# Nanobody designs against a cupin type-2 domain-containing protein

Target, cupin type-2 domain-containing protein from Chloroflexota: MVIKTLEEAKKMEPQYVWNIAEVVKNNPIPDDRKLTRTFLVDSKYCTALVVQAQPQKEPFIHIHKEHDEFLYILEGEGWAYIGDQKLEVKPGDLVYCPAGMEHGFFMPVKGVRLSIYGPPFDREHPDRVVPSGKDLV

Starting nanobody, the first baseline: QVQLVESGGGLVQAGGSLRLSCVVSGSISSINSVGWYRQAPGKQRELVAAIFSSGSIYYVDSVKGRFTISKDNAKKTVYLQMNSLKPEDTADYFCNLVLRTSRGLEVWGQGTQVTVSS

Predicted starting complex, target first:
């Protein structure tokens, strides 16, 4: 949704402020899902969403060829894989995943992350390459 | 160079106990996390227990209440106390460290075999 003028904003009645804890409360991850994405906004330049993930048994590594991704950790502990590095992450950490670089997480506990993509993410043609071939869905 | 050497594995009857040790040698400036993994024949390696830098401890559900991870920083040793052992605990057990360096580094030991007979 792209808003160009105040008059357009008044007609569209868009949301500008989210409380992430309330987003999680209102969109709980189902027990039979490994991961869910709750999209908050697609702007001209970025996409913002909340990711909820069930405990993992193994790392999940992927690539976004044409998108930078920033992830703010709200809940969970574990490790981020960024290129050839493995780094512990915890609530309050910001993780930078450059376009074209292998990255992912291994969190053996439930996780909640705020994810921001730049440029906007195409949900119908997701820019996600999984070298192992095993996507989390 | 950092090396990990596990010991304490062996053959034990179901219901028995073993204590695994992982001695860290070499030059080491900082550690983010320490953990124990296991791998049974034909299966993928799984995280069994970890101590995070926060002090929080994780256990996989199948070992909760039976296994205890601990560390002794003075001895540079990580322990896994395994009580009430079951045949399904049979596996190679590996110690793991994640080091804080300019590039982040993960170090593994060579493993120690635990075999639990019924």
């Amino acid at each position: 949704m792209v808003i160009k003028t105040l008059e357009e904003a008044k007609k569209m009645e868009p949301q500008y402020v989210w409380n992430i804890a309330e987003v999680v409360k209102n969109n709980p991850i189902p027990d039979d899902r490994k991961l869910t994405r709750t999209f908050l906004v697609d702007s001209k330049y970025c996409t913002a969403l909340v990711v909820q993930a069930q405990p993992q048994k193994e790392p999940f590594i992927h690539i976004h060829k044409e998108h930078d991704e920033f992830l703010y950790i709200l809940e969970g502990e574990g490790w981020a894989y960024i290129g050839d590095q493995k780094l512990e992450v915890k609530p309050g950490d910001l993780v930078y995943c450059p376009a074209g670089m292998e990255h992912g997480f291994f969190m053996p506990v439930k996780g909640v992350r705020l994810s921001i993509y730049g440029p906007p993410f195409d949900r119908e043609h997701p820019d996600r390459v999984v070298p192992s071939g095993k996507d989390l869905v | 160079q950092v090396q990990l050497v596990e010991s304490g594995g062996g053959l034990v009857q179901a219901g028995g106990s073993l204590r695994l040790s992982c001695v860290v040698s070499g030059s080491i400036s900082s550690i983010n996390s320490v953990g124990w993994y296991r791998q049974a024949p034909g299966k993928q390696r799984e995280l069994v227990a970890a101590i995070f830098s926060s002090g929080s401890i994780y256990y996989v559900d199948s070992v909760k209440g039976r296994f205890t991870i601990s560390k002794d920083n003075a001895k540079k040793t990580v322990y896994l106390q395994m009580n009430s052992l079951k045949p399904e605990d049979t596996a190679d057990y590996f110690c793991n460290l994640v080091l804080r360096t300019s590039r982040g580094l993960e170090v593994w030991g060579q493993g120690t075999q635990v075999t639990v007979s019924s």

Structures and outcomes alike are computed: each verdict on binding comes from a modelled interface, not from a measurement. Numbering runs sequentially along each chain.

## CDR3 beside K86

The first design carries the mutation L105K, in CDR3. It is predicted to improve binding, and K105 joins the baseline. The listed contacts hardly explain this: leucine makes only marginal contact with target K86, and so does lysine. K86 is itself positively charged, so it is not an obvious partner for the new side chain. Acidic D84 of the target lies nearby, and a plausible inference is that a positive charge suits that neighbourhood better than a greasy leucine.

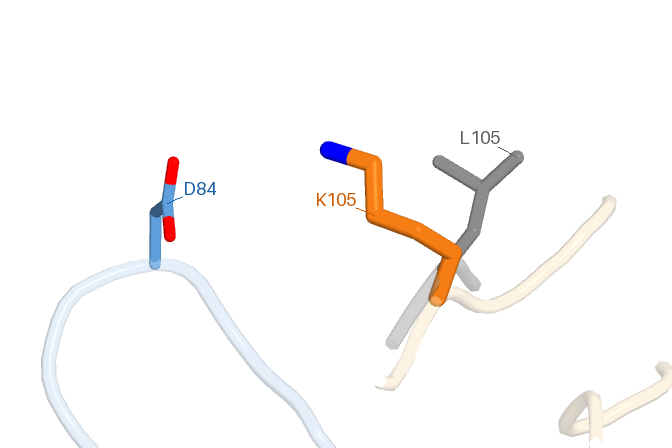
Close-up of L105K, with the old side chain in gray, the new one in orange and target residue D84 in blue. Dashes in these pictures mark polar contacts in a single prediction; only those that persist from model to model count as bonds in the text.

## CDR1 and CDR2 over E77, W79 and E88

The next design makes the mutation F52L in CDR2, and it is predicted to impair binding severely. The baseline keeps F52. In that baseline, the phenylalanine ring lies against target residues E77, G78, W79 and E88, covering a stretch that runs from a loop into a strand. The model finds no reliable placement for the leucine variant, so there are no new contacts to compare. Leucine is also hydrophobic, which suggests that hydrophobicity alone is not enough here and that the flat aromatic ring matters, perhaps through its contact with W79.

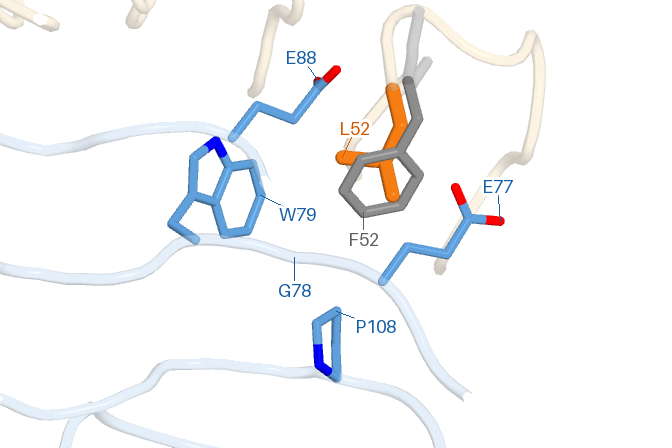
Close-up of F52L, with target residues E77, G78, W79, E88 and P108.

Two mutations come together in the following design: S33R in CDR1 and F52S in CDR2. The pair is predicted to impair binding severely, and the baseline is unchanged. S33 hydrogen-bonds to target W79 and rests against it, while F52 covers the same tryptophan and its neighbours. The variant has no dependable modelled pose. Serine at 52 gives up the whole aromatic surface, and arginine at 33 puts a long, charged chain where a small polar one sat. Either change could be harmful, and this design cannot separate them.

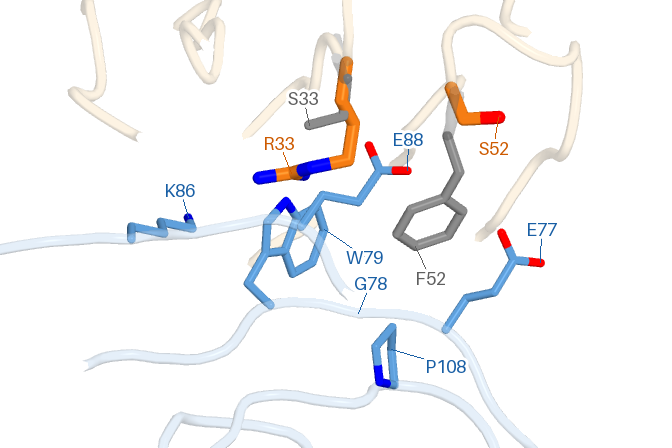
Close-up of F52S and S33R, with the variant laid onto the earlier design's pose and target residues E77, G78, W79, K86, E88 and P108.

With S56Y, also in CDR2, binding is predicted to be impaired, though less drastically, and S56 stays in the baseline. The serine hydrogen-bonds to target E77. Tyrosine gives up that bond and instead lies against P108 and V109, in a target loop. Other contacts appear too: F52 reaches P108, Y58 reaches F106, and binder D61 forms a salt bridge with target K57, while L47 loses P108. The design therefore gains surface contact and still comes out behind. One inference is that the small polar contact with acidic E77 is worth more than the added aromatic packing.

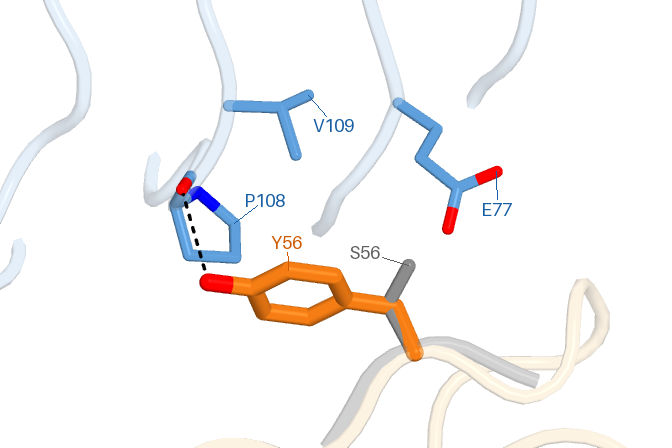
Close-up of S56Y, with the old binder laid onto the new pose and target residues E77, P108 and V109.

## CDR3 at K86, CDR2 at E77

The mutation E106W, in CDR3, is predicted to impair binding, so E106 remains in the baseline. The glutamate packs on target K86 and forms a salt bridge with it. Tryptophan still packs on K86 and adds V137, but it has no charge to pair with the lysine. The whole pose shifts as well: F52 loses E88 and gains P108, and the backbone hydrogen bond from binder G104 to target Q85 disappears. The lost charge pairing is a reasonable explanation, although the shift makes it hard to assign the result to one contact.

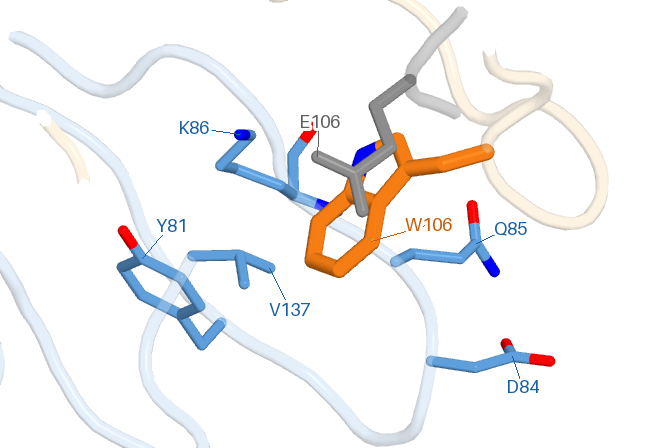
Close-up of E106W, with the old binder laid onto the new pose and target residues Y81, D84, Q85, K86 and V137.

Another design combines S56R in CDR2 with V98M in CDR3. It is predicted to impair binding severely, and neither mutation is kept. S56 supplies the hydrogen bond to target E77, and V98 packs on W79 and K86. No trustworthy pose emerges for the double variant. Arginine could in principle attract acidic E77, so the result is not simply a matter of charge. Both replacements are larger than the originals, and crowding is a possible cause, but the two effects cannot be told apart.

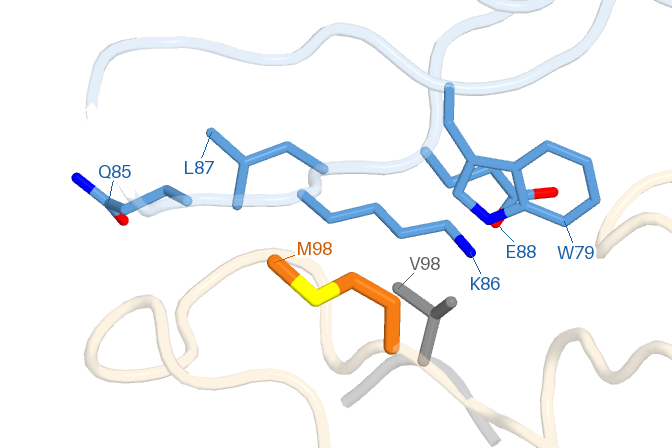
Close-up of V98M, with target residues W79, Q85, K86, L87 and E88.

## CDR3 from E88 to D93

T101L, in CDR3, is predicted to improve binding, and L101 enters the baseline. The threonine has no lasting contact with the target, and leucine only grazes D93. The clearer differences lie elsewhere: the backbone of S33 now hydrogen-bonds to target E88, S33 also packs on E88, and V98 extends its packing to L87. The benefit may therefore be indirect, through a slightly different seating of the binder, but the contacts do not show how leucine would cause it.

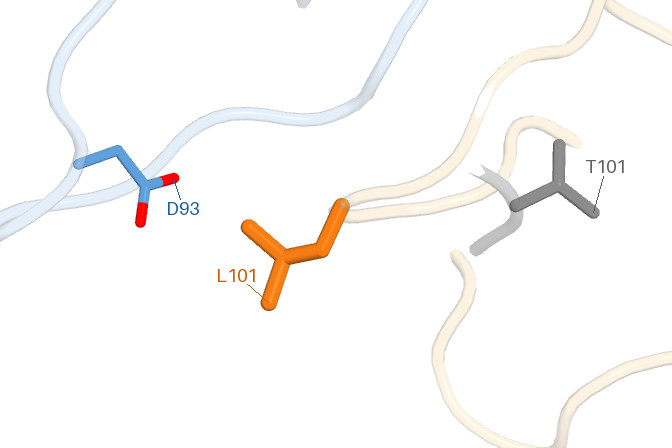
Close-up of T101L, with the old binder laid onto the new pose and target residue D93.

The design that follows pairs two CDR3 mutations, L99G and E106N. Together they are predicted to improve binding, and both join the baseline. Position 99 keeps its backbone-to-backbone hydrogen bond with target E88. At 106, asparagine still packs on K86 but gives up the glutamate's salt bridge. Binder N96 gains a hydrogen bond to K86, which may compensate in part. Some contacts are lost: F52 with E88, K105 with D84, and the G104 backbone bond to Q85. The pair alone does not show which mutation helps.

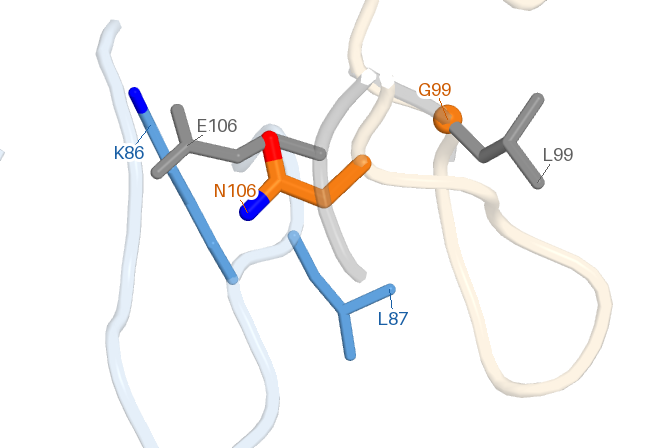
Close-up of L99G and E106N, with target residues K86 and L87.

G99L puts leucine back at position 99 while N106 stays. Binding is predicted to be severely impaired, and G99 is retained. The glycine's backbone pairing with target E88 is lost, and leucine finds no stable contact of its own. The G104 backbone bond to Q85 returns, evidently without rescuing the design. This comparison isolates position 99: with N106 present, the predicted gain depends on glycine. Leucine's bulk may be the problem, though leucine did keep the E88 pairing when residue 106 was glutamate.

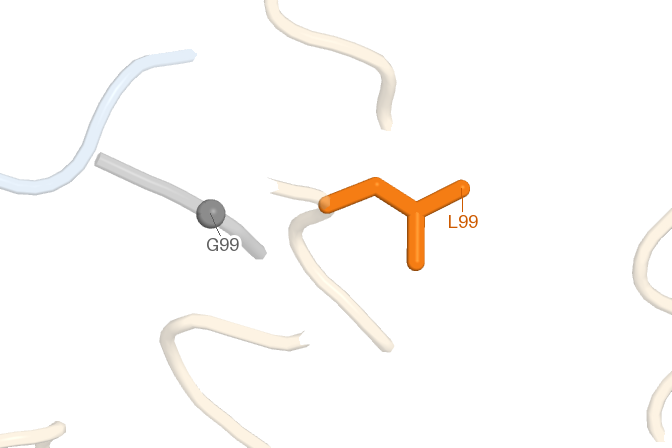
Close-up of G99L, with no target residue close enough to be drawn.

One residue along, R100M is predicted to impair binding severely, and the baseline keeps R100. This arginine does several jobs: its side chain hydrogen-bonds to the backbone of target E88, packs on E88 and K90, and forms a salt bridge with D93. It does so despite the like charge of K90 close by. The methionine variant has no pose the model can support. Methionine is long enough to pack but carries no charge, so losing the pairing with D93 is a likely reason.

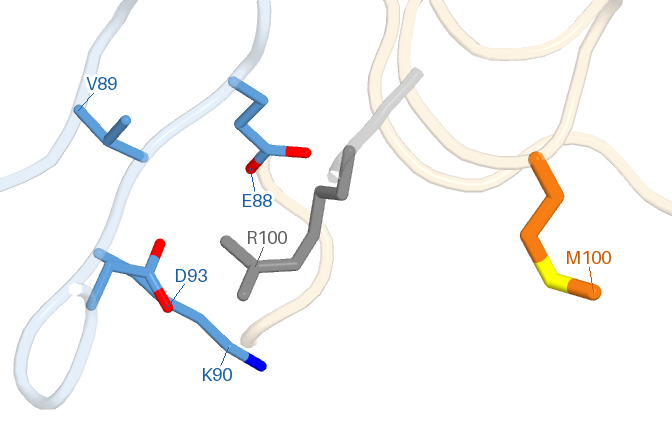
Close-up of R100M, with the variant laid onto the earlier design's pose and target residues E88, V89, K90 and D93.

## CDR1 and CDR3 around W79, K86 and E88

In CDR1, S33G is predicted to impair binding severely, so the serine stays. In the current baseline, S33 hydrogen-bonds to target W79, packs on W79 and E88, and makes a backbone hydrogen bond to E88. Glycine has no side chain with which to keep the bond to W79, and the model settles on no clear pose. Because this mutation stands alone, it points to the small hydroxyl-bearing side chain as important in its own right.

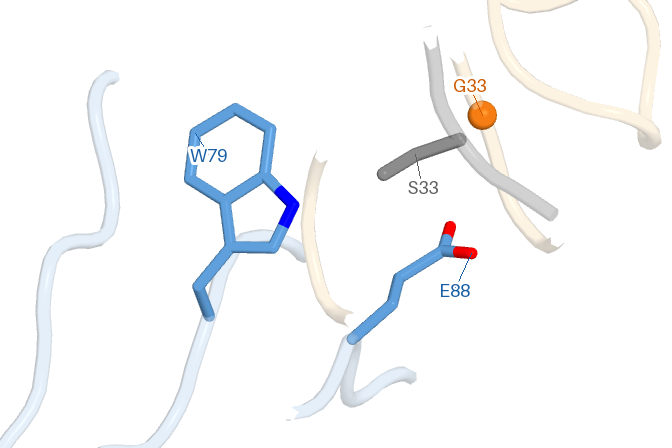
Close-up of S33G, with the variant laid onto the earlier design's pose and target residues W79 and E88.

N96P, at the start of CDR3, is predicted to impair binding severely, and N96 is kept. The asparagine hydrogen-bonds to target K86. Proline's side chain cannot form such a bond, and its ring also restricts the backbone, so either effect could contribute. No confident structure is available to decide between them.

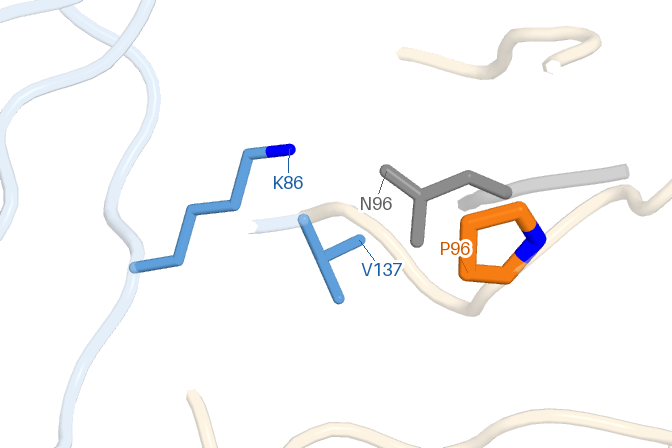
Close-up of N96P, with target residues K86 and V137.

The next design joins S33K in CDR1 to Y58W in CDR2. It is predicted to impair binding severely, and the baseline does not change. S33 holds its contacts with target W79 and E88, while Y58 packs on P108. The modelled pose is too uncertain to read. Lysine could in principle pair with acidic E88, but it is much longer than serine and may not fit the same space. The contribution of Y58W remains unknown.

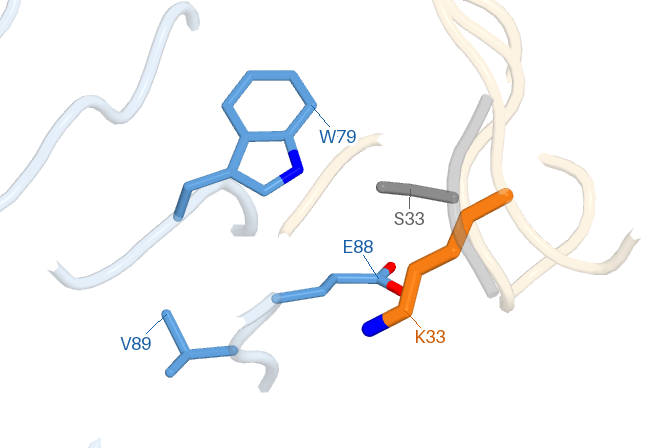
Close-up of S33K, with the variant laid onto the earlier design's pose and target residues W79, E88 and V89.

## CDR2 and CDR3 across W79

F52L is tried again, now on the updated baseline, and is again predicted to impair binding severely. F52 stays. Its ring now touches target E77, G78, W79 and P108, having exchanged E88 for P108. Leucine once more yields no dependable pose. The repeated result supports the earlier inference that this site needs an aromatic ring, even though its surroundings have changed slightly.

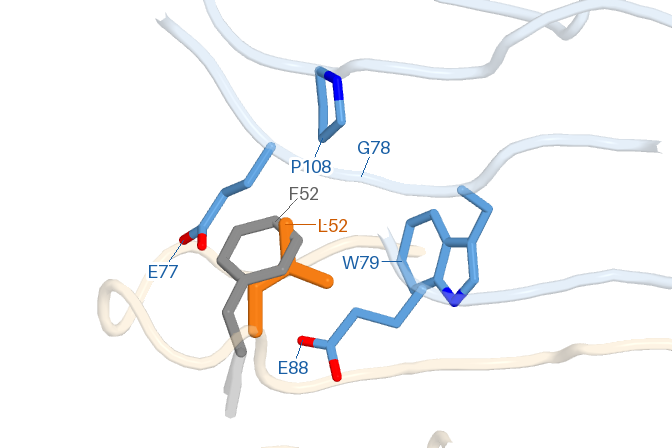
Close-up of F52L, with target residues E77, G78, W79, E88 and P108.

V98F, in CDR3, is predicted to impair binding severely, and V98 is retained. The valine packs on target W79, K86 and L87. Phenylalanine is hydrophobic too, but considerably larger, and the model cannot place the variant with confidence. A compact pocket that has no room for the ring would fit this result.

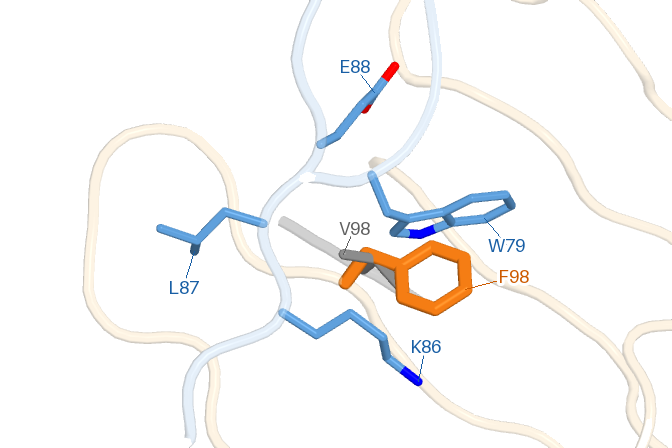
Close-up of V98F, with target residues W79, K86, L87 and E88.

## The final design

The best design carries L99G, T101L, L105K and E106N, and its predicted binding is far better than that of the starting nanobody.

Final nanobody: QVQLVESGGGLVQAGGSLRLSCVVSGSISSINSVGWYRQAPGKQRELVAAIFSSGSIYYVDSVKGRFTISKDNAKKTVYLQMNSLKPEDTADYFCNLVGRLSRGKNVWGQGTQVTVSS

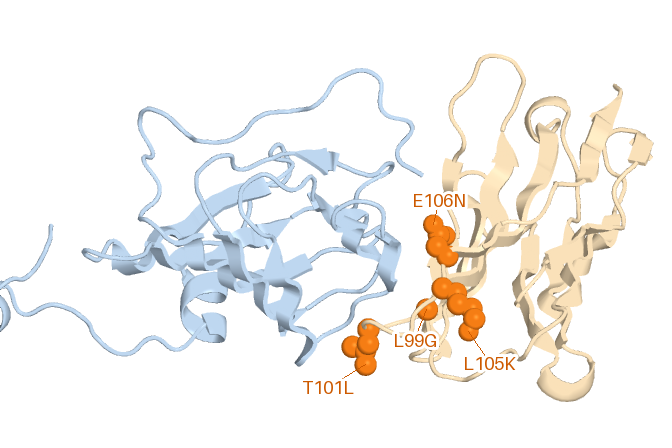
The whole final complex, with the target in pale blue, the binder in pale orange and the side chains that differ from the start as orange spheres.

## What this target wants from a binder

The predictions favor a binder that fits closely around target W79, K86 and E88. Position 52 wants an aromatic ring over E77 to W79; leucine fails there twice. Position 33 wants a small polar side chain: glycine fails alone, while arginine and lysine fail only in combination with other mutations. Position 98 favors compact valine over phenylalanine, and probably over methionine, which was tried only alongside S56R.

Serine at 56 suits acidic E77 better than tyrosine does; the case against arginine is less certain. In CDR3, the predictions favor arginine at 100, where its charge can meet D93, and asparagine rather than proline at 96, near K86. Glycine is favored at 99 when 106 is asparagine. At 106 itself, tryptophan does worse than glutamate, but the separate value of asparagine is unresolved. Lysine at 105 and leucine at 101 help for reasons the contacts barely show.

The main thing to avoid is trading a specific polar contact for bulk. Extra packing did not rescue S56Y or E106W, and not every hydrogen bond is essential: the one from G104 to Q85 is absent from the best design.